The target is an ASCH domain-containing protein from Xanthomonadaceae, and the sequence shown may be just one domain of it. The site combines several loops with strand residues and part of a helix. The binder is a 122-residue nanobody.

Target sequence: MLDPVLRTCGDETGRRRRDNEPPLSPEPTMDQSPAPLLTFVNPQFHAGRNLSVRRGSRWHGVAQARLQLPPGVPEITVPLTTQLRHFNTLTAADLADEHDPSCRTPEGLLAVLQQIYPGFQADETVTLVHFQMD

Starting nanobody: QVQLVESGGGVVQPGRSLRLSCAASGFTDSIIAIGWYRQAPGKQRELVASIMLKLGRTNYADSVKGRFTISRDNSKNTMYLQMNSLKPEDTAVYYCATIDFDEDTDDFIFHWGQGTQVTVSS

Modelled complex:
Amino acid sequence: MLDPVLRTCGDETGRRRRDNEPPLSPEPTMDQSPAPLLTFVNPQFHAGRNLSVRRGSRWHGVAQARLQLPPGVPEITVPLTTQLRHFNTLTAADLADEHDPSCRTPEGLLAVLQQIYPGFQADETVTLVHFQMD
Amino acid sequence: QVQLVESGGGVVQPGRSLRLSCAASGFTDSIIAIGWYRQAPGKQRELVASIMLKLGRTNYADSVKGRFTISRDNSKNTMYLQMNSLKPEDTAVYYCATIDFDEDTDDFIFHWGQGTQVTVSS
């Protein structure tokens, strides 16, 4: 059983890639590029579905990421499912996998994003980044 | 680059108060949050309190709401945690932290202090 999750919404960006060139060969061998690192203001997650909302389209189409976990916990790599949305189209149902109650509504999520991203406006594009934790 | 030094820990009886301080240097313009975290033996490090610097919003763990208060003094680059009504369950190493946001890479980067021990026991 995981400890209670204190993850905050809308603070999860972070893509550090050591190698951004796609391989010329599609074969999944030892020459794969490392997955980008997804970082969080509060890197705690609940079992099952998790959601992180990121400004813009940087994370869209990223197939997997290494998750930054609390100090002393090794990184794990998880598949991502991503979706571009205009922030104005989000509903509480879209945000149901957020653990932070203040981020389960569009109003609460907007407040958090505005603290992280200077000048964030509700008419911007965001990426919904979904991942599973077991 | 960023240097954080915690102080103010100690051994106290239940119901008493302590004030932790975190002196910081080497701040960059990219710092978006500061906070206090704690780690009890055998447990993961957890958020206690934080301040988001742009709009000043504070956040507290449910277990400390109403008892702990985070504050800062920008003129001294110092953050504080006032801890009232201490309980044995508050026993932990307390860490000061800053969180940088790197817009070029979309990274949140933690910088940690060395920690200060708080022990609440009779």

Every structure and outcome here is computed, with effects judged by scoring a predicted interface, and none is confirmed by experiment. Residues are numbered sequentially along each chain, not by an antibody scheme. Each round makes a replacement in the parent, the best design up to that point.

## Round 1: Phe108

Q: Binder Phe108, in CDR3, lies against target Thr39, Phe40, Val41 and Ile116, and its backbone hydrogen-bonds to Thr39. What does leucine in place of Phe108 do?

A: Predicted affinity decreases sharply, and the parent stays. The variant cannot be placed reliably on the target. Leucine is hydrophobic too, but probably covers too little of the surface that the ring spans.

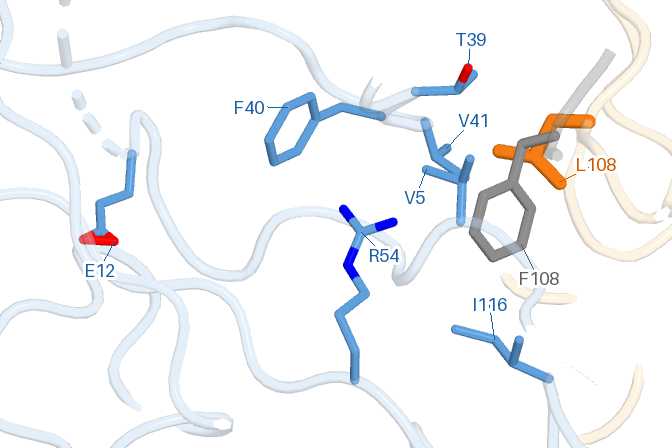
Leucine (orange) in place of binder Phe108 (gray), with target residues in blue, including Thr39, Phe40, Val41 and Ile116. These views use one predicted model apiece and draw its polar contacts as dashes; the text counts only contacts that most of the models share.

## Round 2: Phe110

Q: Binder Phe110, also in CDR3, rests on target Val41 and Pro43. How does histidine in place of Phe110 fare?

A: It is computed to be favorable and becomes part of the parent. In a shifted pose, His110 still touches target Val41 and adds a hydrogen bond to its backbone. A polar ring seems to suit a loop that offers backbone partners beside a hydrophobic side chain.

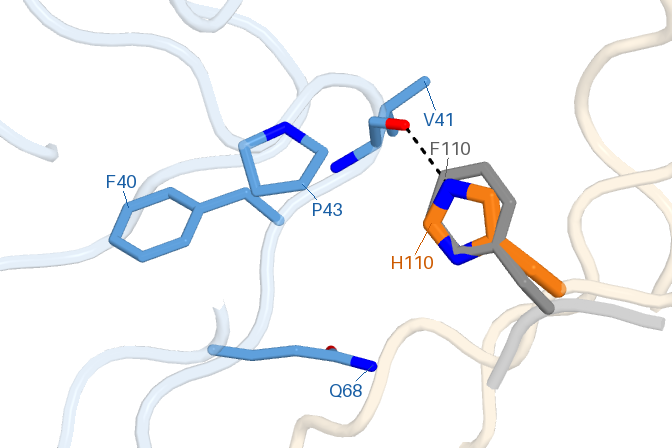
Histidine in place of binder Phe110, with target Phe40, Val41, Pro43 and Gln68.

## Round 3: Arg57

Q: In CDR2, binder Arg57 only grazes target Ser102, Gly108, Ala111, Val112 and Gln115. What follows from leucine in place of Arg57?

A: Predicted affinity increases, and leucine is carried forward. The binder resettles, with Leu57 against target Val112 and Gln115 and binder Met52 reaching target Ile116. A compact nonpolar side chain probably fits this helix face better than a long, charged one.

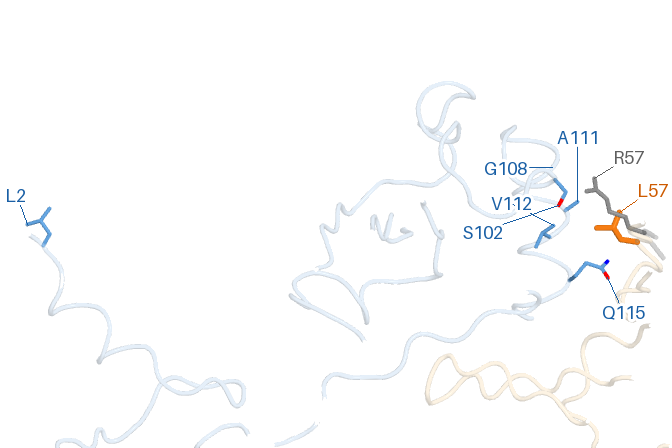
Leucine in place of binder Arg57, with target residues including Ala111, Val112 and Gln115.

## Round 4: Ile32

Q: Binder Ile32, in CDR1, lightly touches target Val41, Gln115 and Ile116. What is the effect of tryptophan in place of Ile32?

A: It is expected to hurt badly and is dropped. No dependable pose emerges. The bulky indole may not fit between the two proteins, since light contact need not mean spare room.

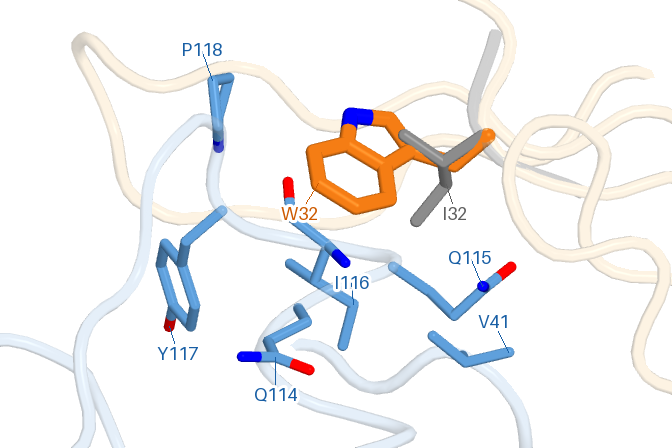
Tryptophan in place of binder Ile32, overlaid on the parent's pose, with target residues including Val41, Gln115 and Ile116.

## Round 5: Phe108

Q: Binder Phe108 still covers target Thr39, Phe40, Val41 and Ile116. What about asparagine in place of Phe108?

A: The variant is far inferior by the score, and its placement is uncertain. A small polar amide is a poor match for this largely nonpolar patch. Taken with leucine, the result suggests a need for a large hydrophobic ring.

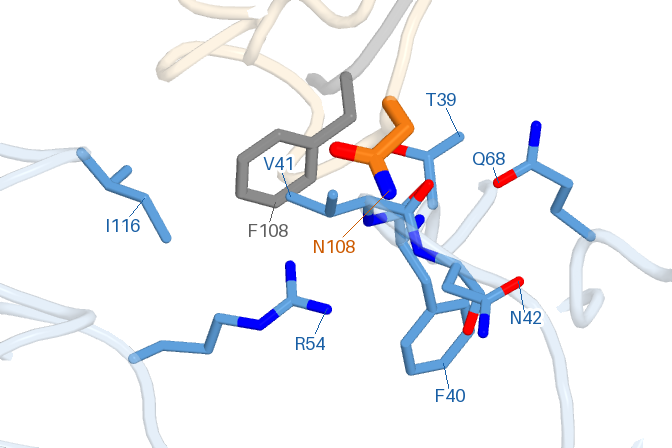
Asparagine in place of binder Phe108, overlaid on the parent's pose, with target residues including Thr39, Phe40, Val41 and Ile116.

## Round 6: Phe101

Q: Binder Phe101, in CDR3, leans on target Ile116 and Tyr117. How does leucine in place of Phe101 compare?

A: It is predicted to diminish binding and is not kept. Leu101 holds target Tyr117 but loses Ile116. The pose moves, and despite new contacts elsewhere, binder Glu103 and Asp106 lose their salt bridges to target Arg55 and Arg54. The ring may help position CDR3.

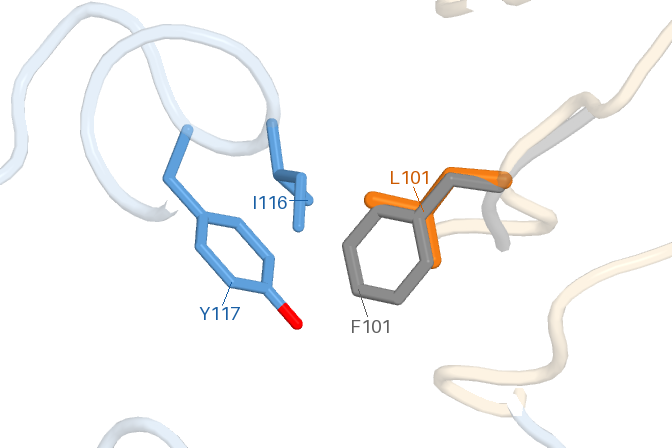
Leucine in place of binder Phe101, with target Ile116 and Tyr117.

## Round 7: Glu103

Q: Binder Glu103, in CDR3, forms a salt bridge with target Arg55. What happens with lysine in place of Glu103?

A: The replacement is computed to be unfavorable, so glutamate stays. Lys103 merely brushes target Arg17, and in the altered pose binder Tyr37 loses its hydrogen bond to the backbone of target Val41. Charge reversal is the likely cause, as lysine cannot form a salt bridge with arginine.

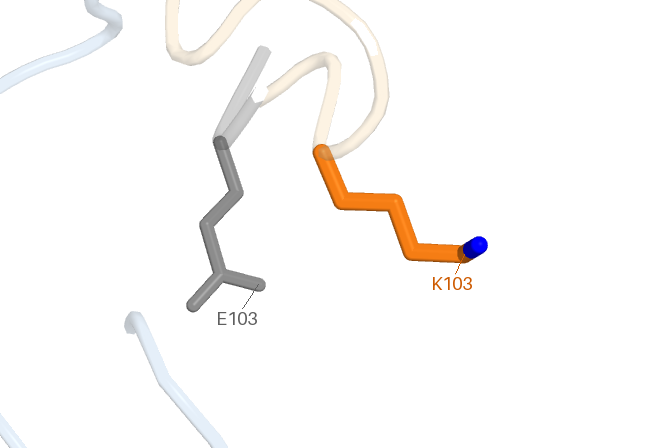
Lysine in place of binder Glu103, with the parent overlaid on the new pose and no target residue near enough to draw.

## Round 8: Asp107

Q: Binder Asp107, in CDR3, makes glancing contact with target Leu37 and Thr39. What does serine in place of Asp107 do?

A: It is predicted to boost binding, and this variant is the new parent. The pose adjusts, yet Ser107 only skims target Thr39. The contacts do not explain the gain.

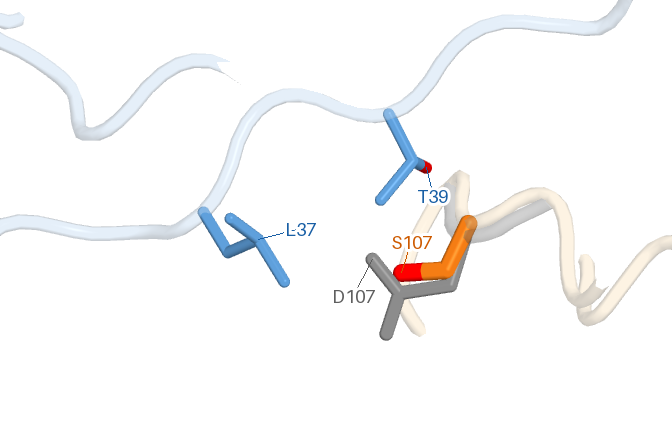
Serine in place of binder Asp107, with target Leu37 and Thr39.

## Round 9: Glu103

Q: In the parent carrying Ser107, binder Glu103 still pairs with target Arg55. How does lysine in place of Glu103 fare here?

A: Predicted affinity decreases again. The binder shifts, Lys103 scarcely reaches target Arg58, and binder Lys54 loses its hydrogen bond to the backbone of target Gln114. Similar results in two parents suggest that the salt bridge matters.

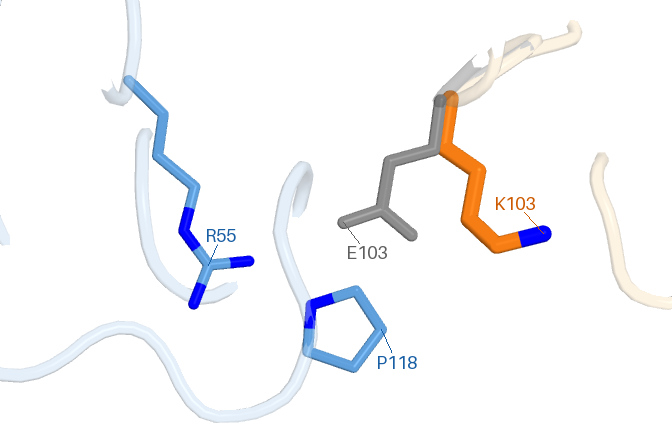
Lysine in place of binder Glu103, with target Arg55 and Pro118.

## Round 10: Leu57

Q: Binder Leu57 now sits only loosely beside target Val112 and Gln115. What comes of isoleucine in place of Leu57?

A: Predicted affinity is about the same, and leucine stays. Ile57 meets target Ala111 and Gln115 in a shifted pose, while binder Lys54 gives up hydrogen bonds to target Gln114 and Gln115. Gains and losses may cancel between these similar side chains.

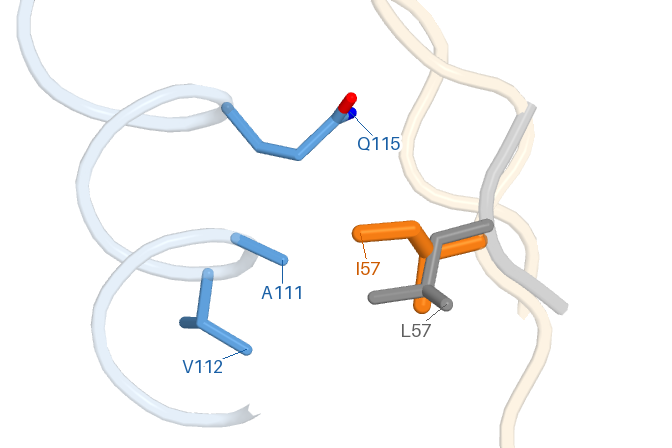
Isoleucine in place of binder Leu57, with target Ala111, Val112 and Gln115.

## Round 11: Met52

Q: Binder Met52, in CDR2, lies against target Gln115 and Ile116. How does leucine in place of Met52 compare?

A: The two are roughly level by the score, so the parent stands. Leu52 keeps target Gln115 and trades Ile116 for Val112. The helix face apparently accepts either nonpolar side chain.

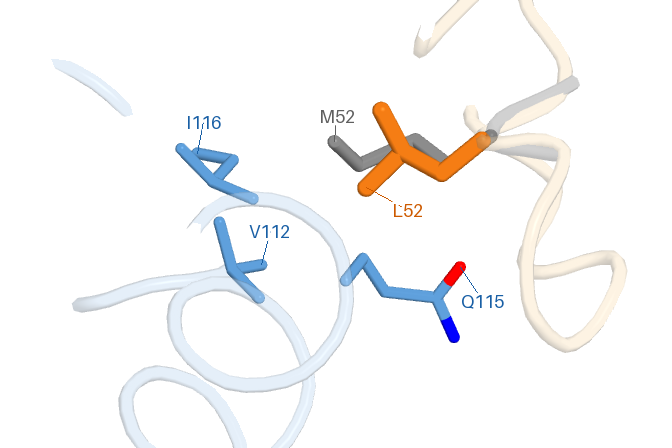
Leucine in place of binder Met52, with target Val112, Gln115 and Ile116.

## Round 12: Ile99

Q: Binder Ile99, early in CDR3, just reaches target Val41. What is the effect of tyrosine in place of Ile99?

A: It is computed to be strongly unfavorable. Tyr99 does press against target Val41, but the pose changes, separating binder Gln44 from target Pro70 and breaking hydrogen bonds made by binder Arg45 and Lys54. The larger ring probably gains local contact by displacing the wider interface.

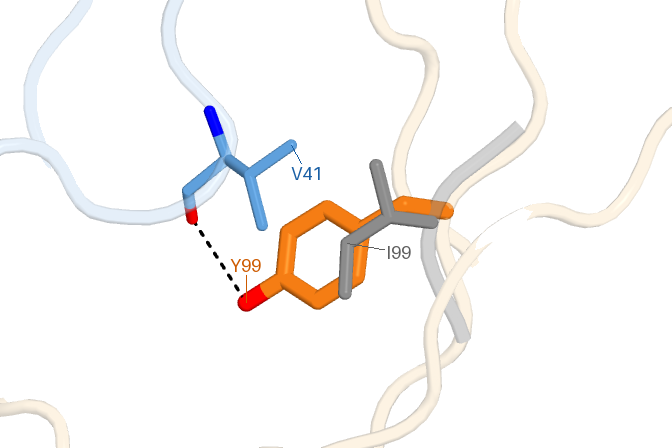
Tyrosine in place of binder Ile99, with target Val41.

## Round 13: Asp106

Q: Binder Asp106, in CDR3, forms a salt bridge with target Arg54, hydrogen-bonds to target Trp59 and Tyr117, and rests against that tyrosine. What does tyrosine in place of Asp106 do?

A: It is predicted to diminish binding greatly. Tyr106 lies on target Arg58 instead, and the repositioned binder loses framework contacts through its Tyr37, Gln44 and Arg45. A bulky neutral ring seems unable to stand in for a compact carboxylate among these hydrogen-bond donors.

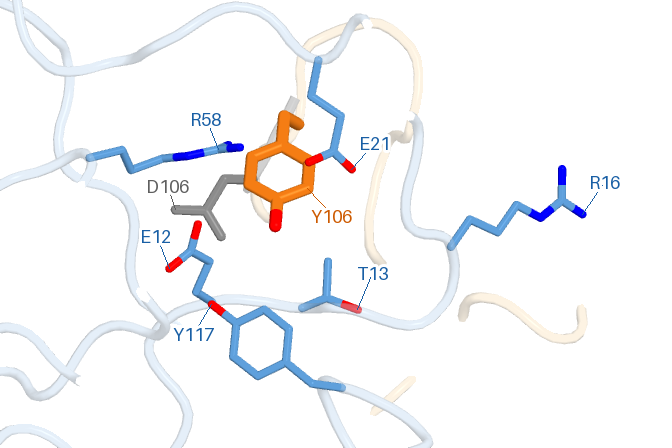
Tyrosine in place of binder Asp106, with the parent overlaid on the new pose and target residues including Arg16, Arg58 and Tyr117.

## Round 14: Asp106

Q: Binder Asp106 links target Arg54, Trp59 and Tyr117. What about asparagine in place of Asp106?

A: Predicted affinity decreases steeply, and no reliable pose is found. Asparagine has nearly the same shape, but it lacks the charge and swaps an accepting oxygen for a donor group. This points to the carboxylate itself as the important feature.

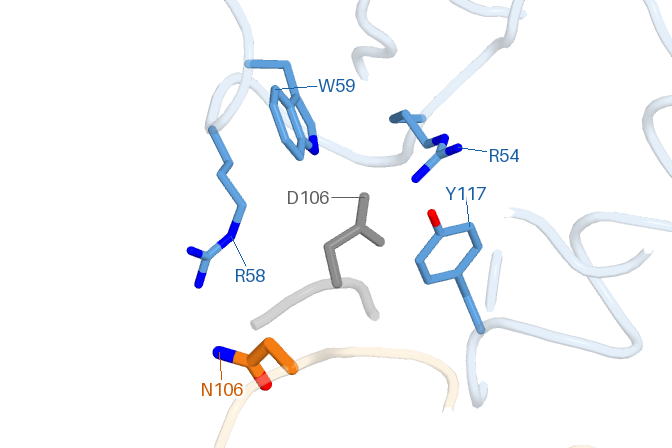
Asparagine in place of binder Asp106, overlaid on the parent's pose, with target Arg54, Arg58, Trp59 and Tyr117.

## Round 15: Phe101

Q: Binder Phe101 continues to span target Ile116 and Tyr117. How does methionine in place of Phe101 fare?

A: It is expected to hurt severely. Met101 retains only target Tyr117, the pose moves, and binder Glu103 loses its salt bridge to target Arg55. As with leucine, a nonpolar chain seems insufficient without the ring's breadth and rigidity.

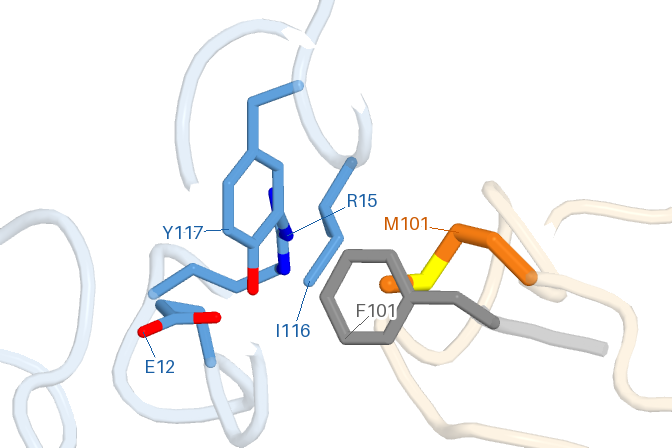
Methionine in place of binder Phe101, with the parent overlaid on the new pose and target Glu12, Arg15, Ile116 and Tyr117.

## Round 16: Asn59

Q: Binder Asn59, in CDR2, has faint contact with target Asp100. What follows from lysine in place of Asn59?

A: The replacement is computed to be about neutral and is not kept. Lys59 forms a salt bridge with target Asp100, while the pose shifts and the backbone of binder Arg45 loses its hydrogen bond to target Gln44. The new pair may only repay that loss and the cost of shedding water.

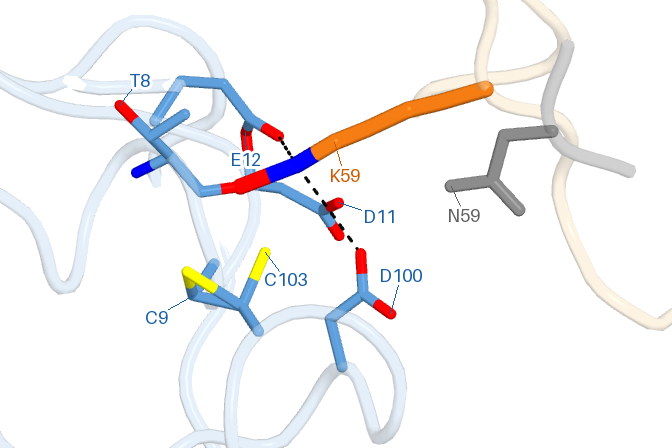
Lysine in place of binder Asn59, with target residues including Asp100 and Cys103.

## Round 17: Asp106

Q: Binder Asp106 has target Arg54, Trp59 and Tyr117 as its partners. What happens with phenylalanine in place of Asp106?

A: The variant is markedly inferior by the score, and aspartate stays. In a different pose, Phe106 lies against target Arg15, Arg16 and Arg58. Its side chain offers neither charge nor ordinary hydrogen bonds, and the new packing apparently cannot compensate.

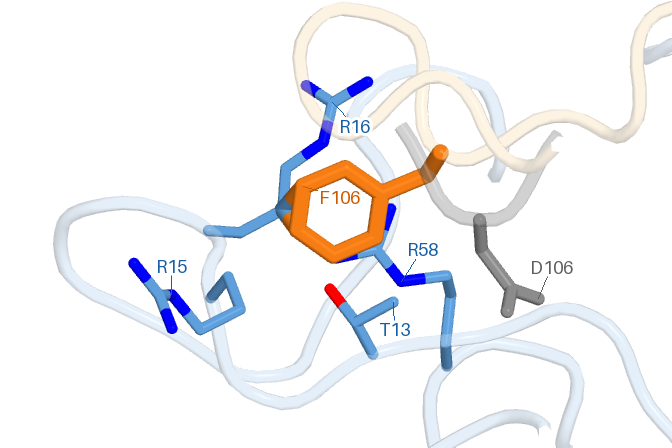
Phenylalanine in place of binder Asp106, with the parent overlaid on the new pose and target Thr13, Arg15, Arg16 and Arg58.

## The design and its interface

The best design is the parent from round 8, with histidine in place of Phe110, leucine in place of Arg57 and serine in place of Asp107. It is far superior to the start by the score, and its interface is predicted with confidence.

Final nanobody: QVQLVESGGGVVQPGRSLRLSCAASGFTDSIIAIGWYRQAPGKQRELVASIMLKLGLTNYADSVKGRFTISRDNSKNTMYLQMNSLKPEDTAVYYCATIDFDEDTDSFIHHWGQGTQVTVSS

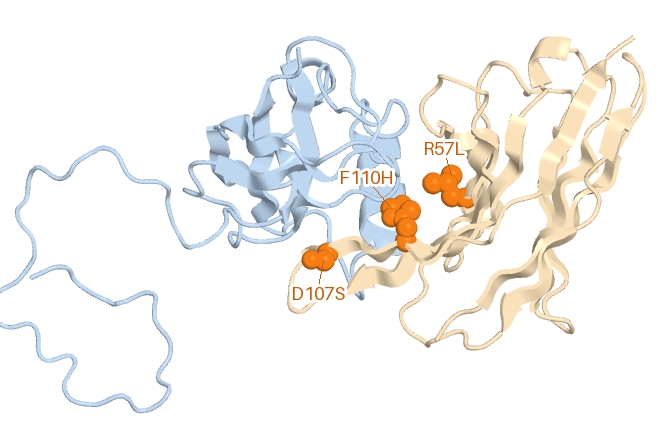
The whole final complex, with the target pale blue, the binder pale orange, and binder Leu57, Ser107 and His110 as orange spheres.

The predictions favor an interface led by CDR3. Binder Phe108 and Phe101 supply aromatic rings, the first for target Thr39, Phe40, Val41 and Ile116, the second for target Ile116 and Tyr117. Binder Asp106 supplies a short acidic side chain for target Arg54, Trp59 and Tyr117, and binder Glu103 another acid for target Arg55. Histidine is favored at binder position 110, where it can hydrogen-bond to the backbone of target Val41, and serine is preferred to aspartate at binder position 107.

CDR2 has more latitude along the target helix, where medium-sized nonpolar residues serve: methionine or leucine at binder position 52, and leucine or isoleucine at 57. Binder Lys54 and Leu55 add hydrogen bonds to that helix, while framework Tyr37, Gln44, Arg45 and Trp112 meet the target's loops, though none of these is varied here.

The predictions argue against removing the binder's rings at 101 and 108, neutralizing 106, reversing the charge at 103, or putting bulky aromatics at 32 and 99. They favor new contacts that leave this aromatic and acidic core intact.